# An antibody Fv against the helical face of flap endonuclease Xni

The surface covered by this antibody Fv lay on the 5'-3' exonuclease domain of flap endonuclease Xni from Shewanella amazonensis. It was mostly helical, with a hydrophobic patch bordered by basic side chains and a short loop carrying an arginine. All structures and binding effects described here were computed, and experiments might show something different.

Target sequence: ERHQLLDYIALCGDSGNKIPGIPGIGPKSASELLRTYRSLANLYHSLGTLGSRQANKLREGRDMARLSYKLAKLQTELPLHLKLSDLRVN

Starting Fv: VH: QVQLVQSGAEVKKPGASVKVSCKASGYTFTLYEINWMRQAPGQGLEWMGWIDAGDGSTTYADKFQGRVTFTLDTSISTAYMELSRLRSDDTAVYYCARPDSPAFTILSPYWGQGTLVTVSS VL: DVVMTQSPLSLPVTLGQPASISCRSSQSVEAEFDQYFLHWYLQKPGQSPQLLIYLLSNRASGVPDRFSGSGSGTDFTLKISRVEAEDVGVYYCMQSLQLPRTFGQGTKLEIK

Numbering is sequential along each chain and follows no antibody scheme. At the start, heavy-chain D100 formed a salt bridge with target R38, while heavy-chain A103 and F104 covered target T36, Y37, R38 and N42. Light-chain F33 sat among target L40, Y44, A65, R66 and Y69. On either side, light-chain E32 paired with target R62 and R66, and light-chain D34 with target K73. Light-chain Q35 and F37 met the target around A41.

Each round was compared with the baseline, the best design up to that point.

## CDR-H3 and the light-chain aromatics

Round 1 made the heavy-chain substitution F104M, and the modelled interaction got stronger. In CDR-H3, phenylalanine had rested against target R38 and N42; methionine kept both and also reached Y37, perhaps because a flexible side chain followed the surface better than a rigid ring. Light-chain D34 gained a hydrogen bond to target Y69, while light-chain Q35 exchanged its hydrogen bond to target S39 for packing. F104M entered the baseline.

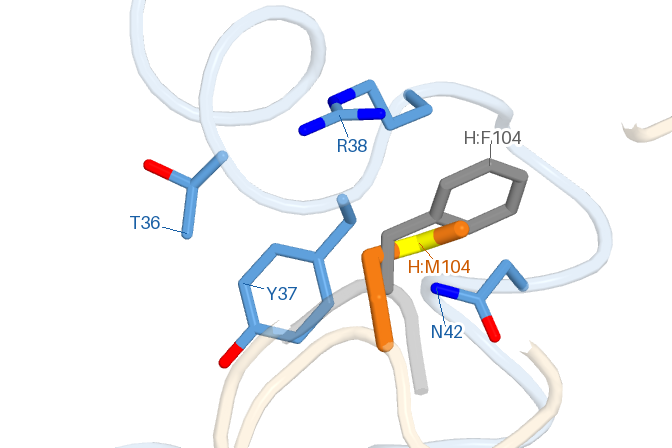
Heavy-chain F104M beside target T36, Y37, R38 and N42, with the old side chain gray, the new one orange and target residues blue. The close-ups each come from a single predicted structure, whose polar contacts are dashed; the text goes by what most predictions agree on, which may be fewer bonds.

Round 2 combined light-chain F37S, Y54Q, L55S and N58Q, and was predicted to be severely damaging. Light-chain F37 had covered target A41 and H45, and Y54, in the framework, had lain against target R38 and hydrogen-bonded to it. The other two, in CDR-L2, had only grazed the target. The variant could not be placed reliably. Losing both aromatic rings was a plausible cause, although neither loss was tested alone.

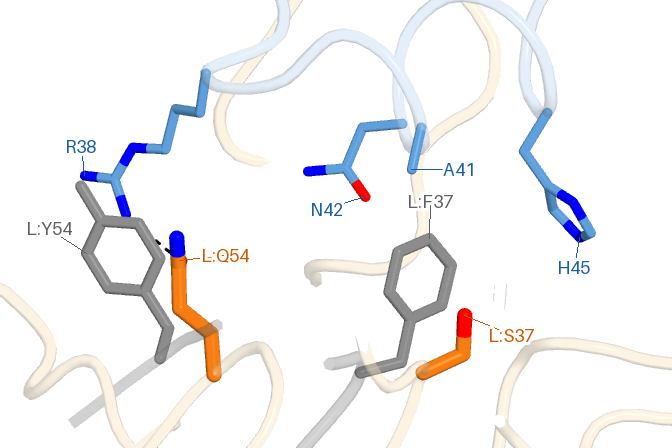
Light-chain Y54Q and F37S with target R38, A41, N42 and H45.

In round 3, heavy-chain M104W came with light-chain F33E, D34S and N58Y, and the predicted effect was strongly negative. No dependable binding geometry emerged. In CDR-L1, F33E put a charge where a ring had filled the hydrophobic patch, and D34S removed the acid paired with target K73. Either could have mattered, as could the larger side chains at the other positions.

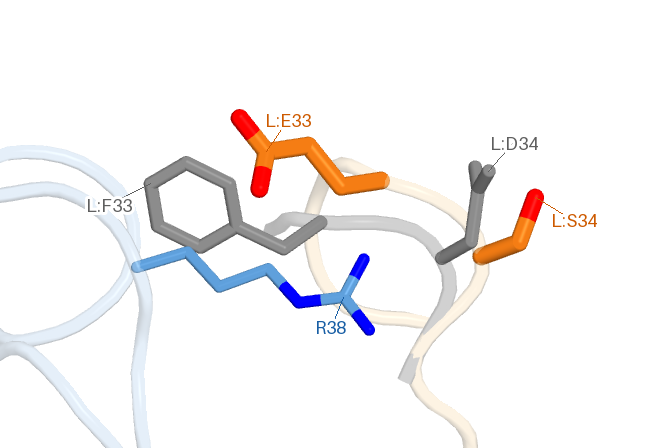
Light-chain F33E and D34S with target R38, the old binder overlaid on the new pose.

Heavy-chain L107T, in round 4, was predicted to be tolerated, with essentially no change. This CDR-H3 leucine had only brushed target R38, and threonine made no lasting contact. Heavy-chain M104 and light-chain Y54 lost some packing, while CDR-L1 gained contacts with the target's histidine H3. The leucine seemed to contribute little, and the baseline stayed as it was.

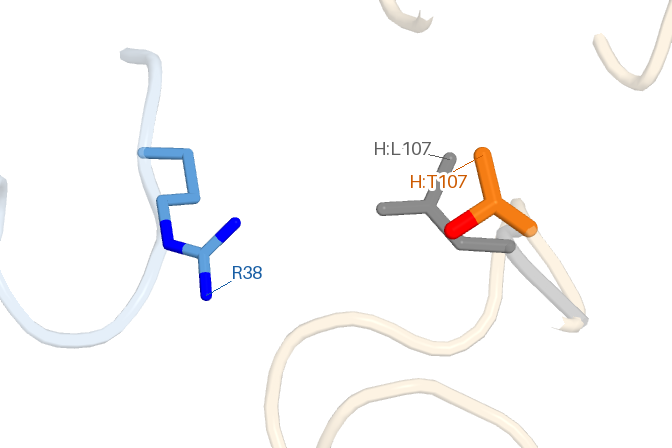
Heavy-chain L107T with target R38.

## Around target R38, A41 and K73

Round 5 introduced heavy-chain L31S, G56A and D100E with light-chain Q35T, a set expected to enhance affinity. Heavy-chain positions 31 and 56 had no stable target contact before or after. Heavy-chain E100 kept the salt bridge to target R38 with a longer side chain. Light-chain T35 still touched target A41 but no longer S39.

The backbone of light-chain F33 and D34 also gained hydrogen bonds to target H3, and heavy-chain M104 left target N42. This round alone could not assign credit, and all four substitutions were carried forward.

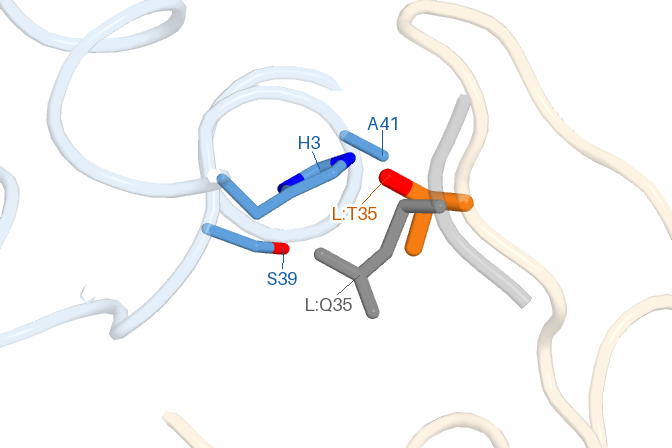
Light-chain Q35T with target H3, S39 and A41.

With heavy-chain E100Y in round 6, the modelled interaction got weaker. The salt bridge to target R38 disappeared, and tyrosine found no consistent partner. The light-chain backbone bonds to target H3 were lost too. Aromatic rings can stack against arginine, but here a complementary charge appeared to suit it better.

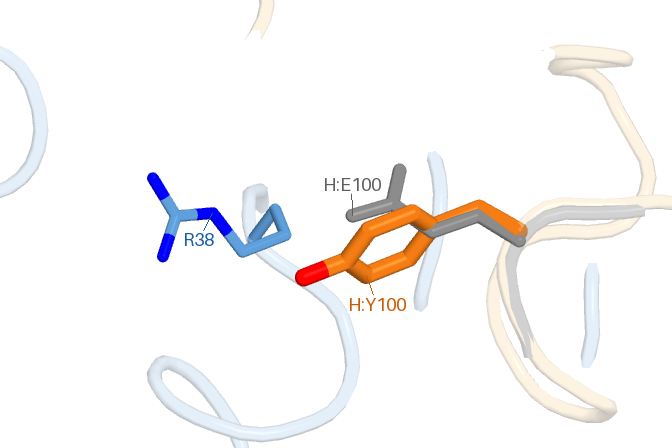
Heavy-chain E100Y with target R38.

Round 7 tested light-chain D34V, which was expected to reduce affinity sharply. Aspartate had formed a salt bridge with target K73 and a hydrogen bond with target Y69. Valine's branched, nonpolar side chain could supply neither, and the Fv no longer had a well-defined placement. This suggested that the edge of the hydrophobic patch needed a polar, probably acidic, partner.

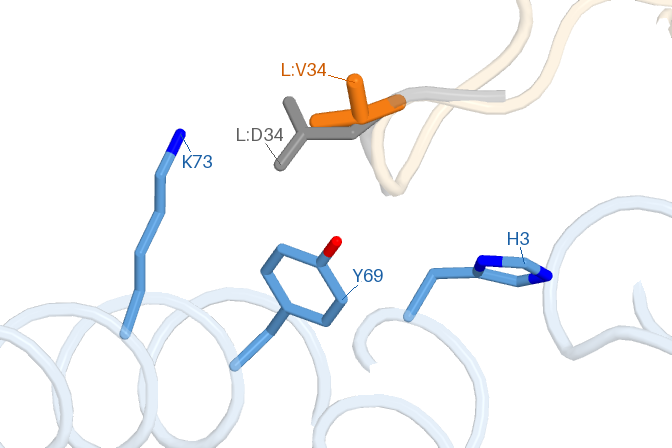
Light-chain D34V with target H3, Y69 and K73.

## Target N42 and the hydrophobic patch

The predicted effect of heavy-chain A103Y in round 8 was negative. Tyrosine kept alanine's contacts with target T36 and Y37 and its backbone hydrogen bond to N42, and it also reached T49. Nearby, heavy-chain M104 traded target Y37 for N42 and heavy-chain I106 gained target H45, while light-chain F33 lost target A41. The larger ring may have disturbed its neighbors' fit despite touching more of the target.

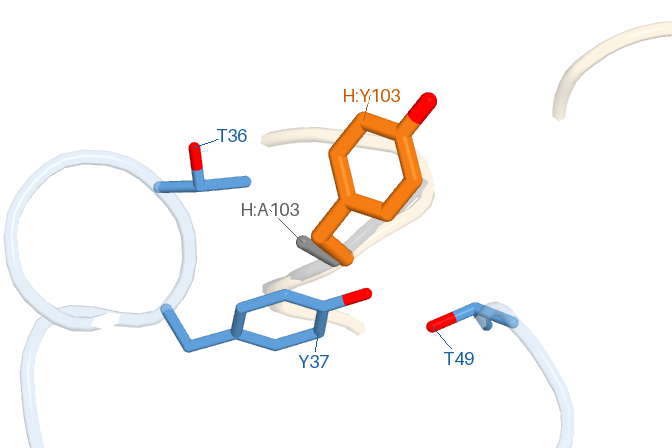
Heavy-chain A103Y with target T36, Y37 and T49.

Round 9 made heavy-chain I106Q, which was predicted to be damaging, though with some doubt. Isoleucine had lain loosely by target N42 and H45, whereas glutamine hydrogen-bonded to N42. Target H3 lost its bonds to the CDR-L1 backbone and met light-chain N58 instead. Glutamine's new bond may not have repaid the cost of taking an amide out of water.

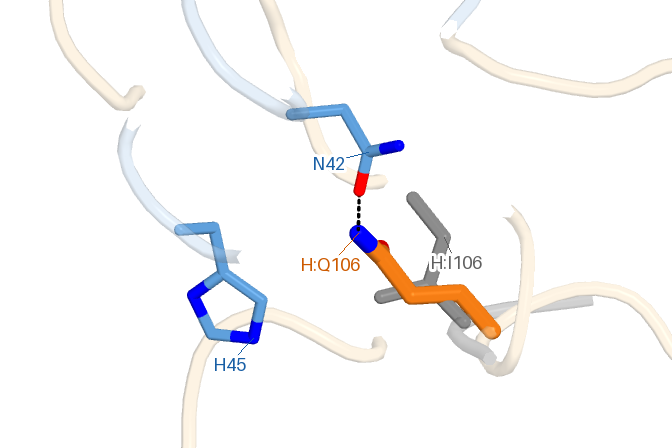
Heavy-chain I106Q with target N42 and H45.

Light-chain F33Y followed in round 10, and the modelled interaction got much weaker. Phenylalanine had nestled among target L40, A41, Y44, A65, R66 and Y69, but with tyrosine no trustworthy complex was obtained. Since the only addition was a hydroxyl, the site probably lacked either room or a hydrogen-bond partner at the tip of the ring.

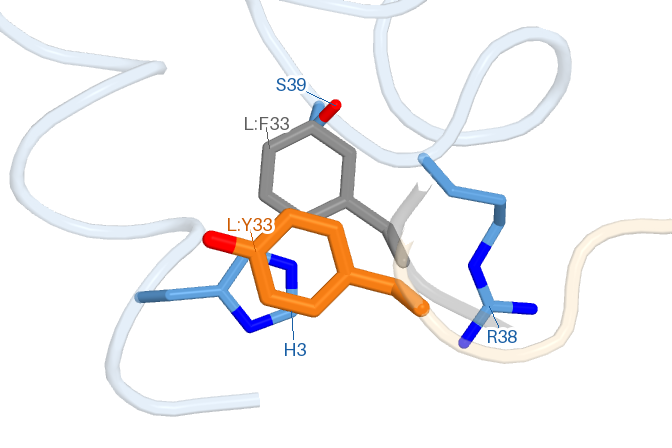
Light-chain F33Y with target H3, R38 and S39, the old binder overlaid on the new pose.

## The rim and the target's arginines

Round 11 joined heavy-chain S31D, D52N and A56G to light-chain T35Q, and the predicted effect was neutral. None of the heavy-chain positions engaged the target in either form. Light-chain Q35 kept the contact with target A41 and hydrogen-bonded to target H3, which lost its bond to light-chain D34. Two substitutions from round 5 had been reversed without evident cost, hinting that they mattered little, unless the others compensated. The baseline was retained.

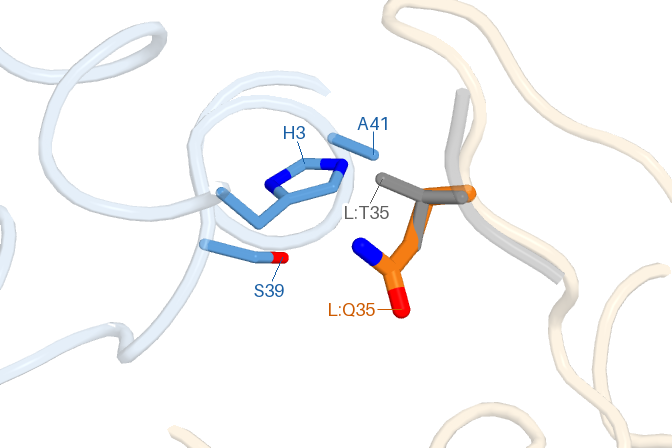
Light-chain T35Q with target H3, S39 and A41.

In round 12, heavy-chain E100Y and I106F with light-chain E32D and Y54Q were expected to reduce affinity greatly. The set replaced both the acid and the tyrosine that had held target R38, shortened the acid facing target R62 and R66, and added bulk near target N42. The bound arrangement became too uncertain to read. E100Y had been unfavorable alone, but less so, suggesting that the other substitutions added to the loss.

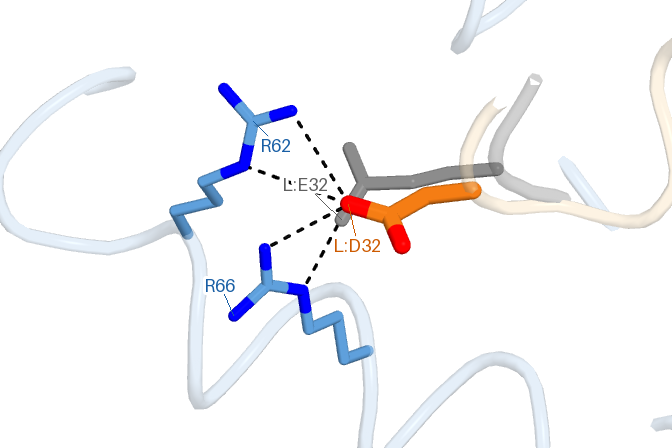
Light-chain E32D with target R62 and R66.

Round 13 brought heavy-chain S31E, T105D and S108F together with light-chain R101K, and was predicted to be highly damaging. None of the original residues had steadily touched the target, and afterwards only heavy-chain D105 skimmed target H45. Heavy-chain A103 lost target T36 and gained a backbone bond to S46, while the CDR-L1 backbone released target H3. An indirect shift of CDR-H3 was possible, but no single substitution could be blamed.

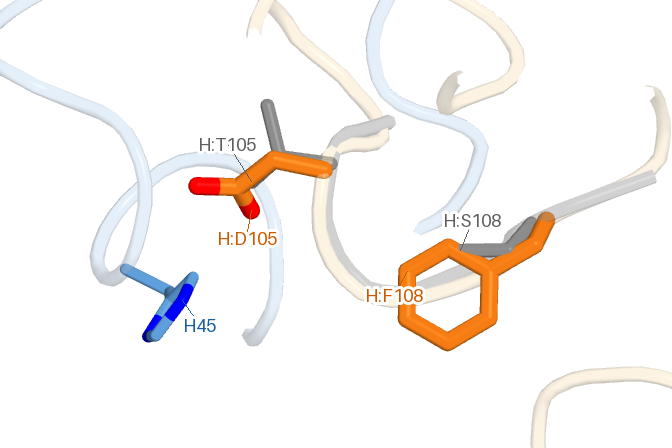
Heavy-chain T105D and S108F with target H45.

For light-chain E30L in round 14, the predicted effect was slightly negative. Neither side chain at this CDR-L1 position held on to the target. Further along the loop, light-chain F33 lost target A41 and light-chain D34 lost its backbone bond to target H3. A small loop adjustment, or less negative charge near a basic surface, might have been responsible.

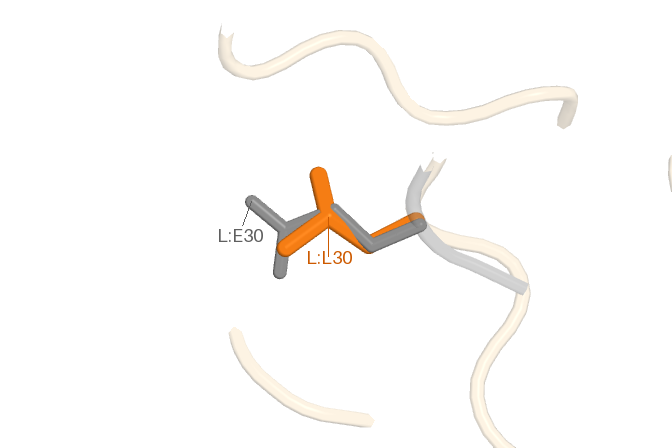
Light-chain E30L, with no target residue near enough to draw.

Round 15 combined heavy-chain P102S, A103Y and M104Q with light-chain E32D, and the modelled interaction got far weaker. Light-chain D32 preserved the salt bridges to target R62 and R66, but the CDR-H3 contacts were rearranged. Heavy-chain S102 made a backbone bond to target T49, and heavy-chain Y103 spread onto target R38 while losing its backbone bond to N42. Heavy-chain Q104 gave up methionine's hold on target Y37 and R38 for glancing contact with S46 and T49. Removing proline's rigidity while altering its neighbors may have cost more than the loop's new hydrogen bonds returned.

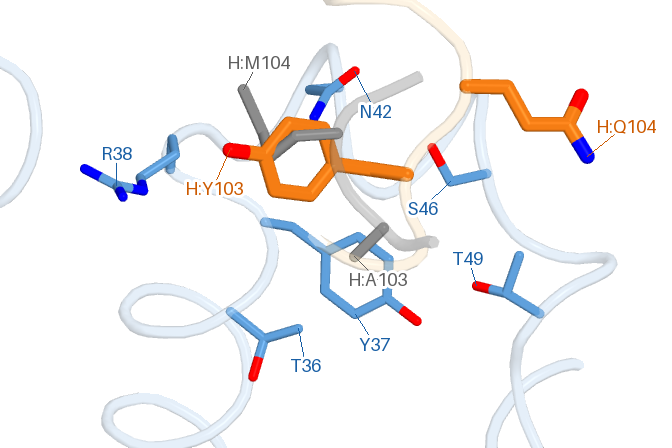
Heavy-chain A103Y and M104Q with target T36, Y37, R38, N42, S46 and T49.

Heavy-chain E100D, in round 16, was expected to reduce affinity. Aspartate still formed the salt bridge with target R38, but light-chain F33 lost target A41 and light-chain D34 lost its bond to target H3. Glutamate's extra reach may have let the Fv hold the arginine from a better position. This reversal isolated one substitution from round 5 and supported D100E as a contributor to that gain.

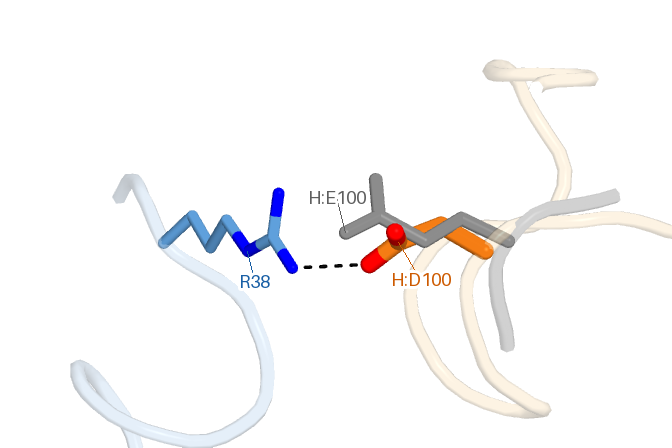
Heavy-chain E100D with target R38.

## CDR-L2 and the heavy-chain periphery

Round 17 made light-chain L55N, and the predicted effect was strongly negative. Leucine had only just reached target S39, whereas asparagine hydrogen-bonded to target N42. Heavy-chain A103 lost its own backbone bond to N42 and its contact with target T36, bonding to target S46 instead. The new amide appeared to compete with CDR-H3 for a partner, so an added hydrogen bond came at the expense of the existing fit.

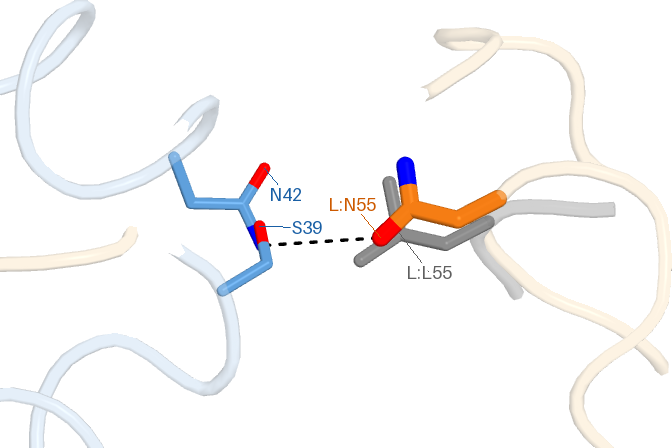
Light-chain L55N with target S39 and N42.

Round 18 made heavy-chain E33K, which was predicted to be advantageous. Neither residue at this CDR-H1 position made a persistent target contact, and the only change elsewhere was loss of the backbone bond between light-chain D34 and target H3. The contacts did not explain the benefit of this charge reversal. E33K joined the baseline.

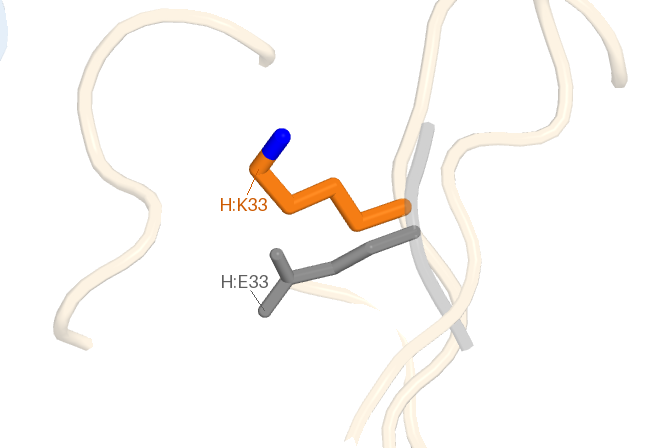
Heavy-chain E33K, with no target residue near enough to draw.

With heavy-chain S108F in round 19, the modelled interaction got weaker. Neither serine nor phenylalanine engaged the target, although heavy-chain M104 gained packing against target N42 and light-chain D34 against target K73. Those additions did not account for the result. A bulky ring near the base of CDR-H3 may have strained the loop, which would also fit round 13.

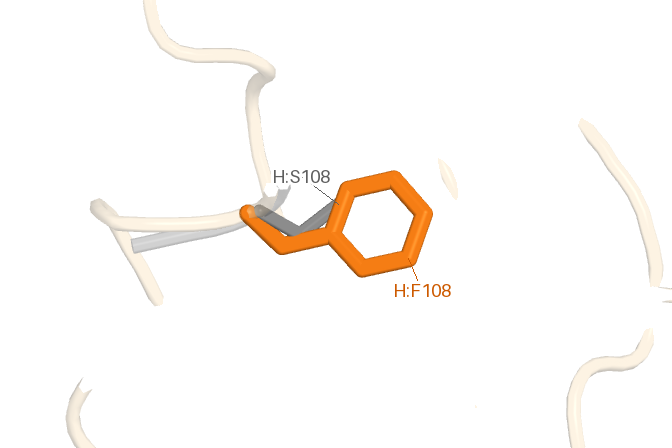
Heavy-chain S108F, with no target residue near enough to draw.

## The interface as a whole

The best design was the baseline set in round 18, carrying heavy-chain L31S, E33K, G56A, D100E and F104M with light-chain Q35T. Its modelled interaction was far stronger than that of the starting Fv, and its interface was predicted with moderate confidence.

Final Fv: VH: QVQLVQSGAEVKKPGASVKVSCKASGYTFTSYKINWMRQAPGQGLEWMGWIDAGDASTTYADKFQGRVTFTLDTSISTAYMELSRLRSDDTAVYYCARPESPAMTILSPYWGQGTLVTVSS VL: DVVMTQSPLSLPVTLGQPASISCRSSQSVEAEFDTYFLHWYLQKPGQSPQLLIYLLSNRASGVPDRFSGSGSGTDFTLKISRVEAEDVGVYYCMQSLQLPRTFGQGTKLEIK

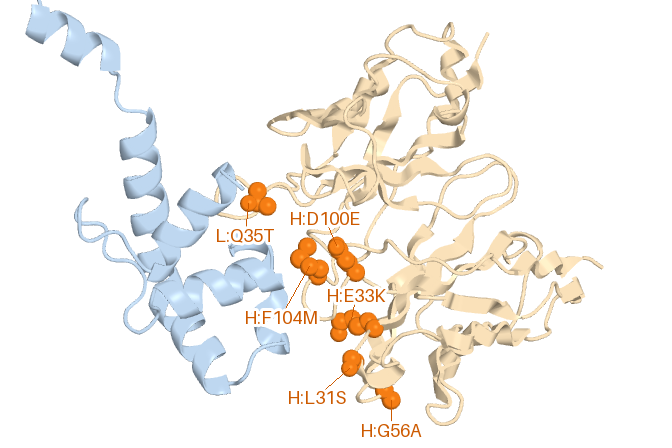
The whole final complex, with the target pale blue, the binder pale orange and side chains that differ from the start as orange spheres.

On the light chain, the predictions favored a phenylalanine flanked by acids: F33 in the target's hydrophobic patch, E32 facing target R62 and R66, and D34 facing target Y69 and K73. They also favored leucine over asparagine at light-chain 55. Light-chain F37 and Y54 supplied aromatic partners for target H45 and R38, respectively, although these, like E32, were only ever changed in combinations.

On the heavy chain, the predictions favored glutamate at 100 for target R38, a small alanine at 103 with its backbone bonded to target N42, and a flexible methionine at 104 against target Y37 and R38. Nonpolar isoleucine was probably preferable at 106, and lysine was preferred at 33 for reasons that remained unclear.

The predictions argued against adding a hydroxyl to light-chain F33, removing the acids that met target R38 and K73, placing bulky rings at heavy-chain 103 or 108, and offering target N42 a rival hydrogen-bond partner.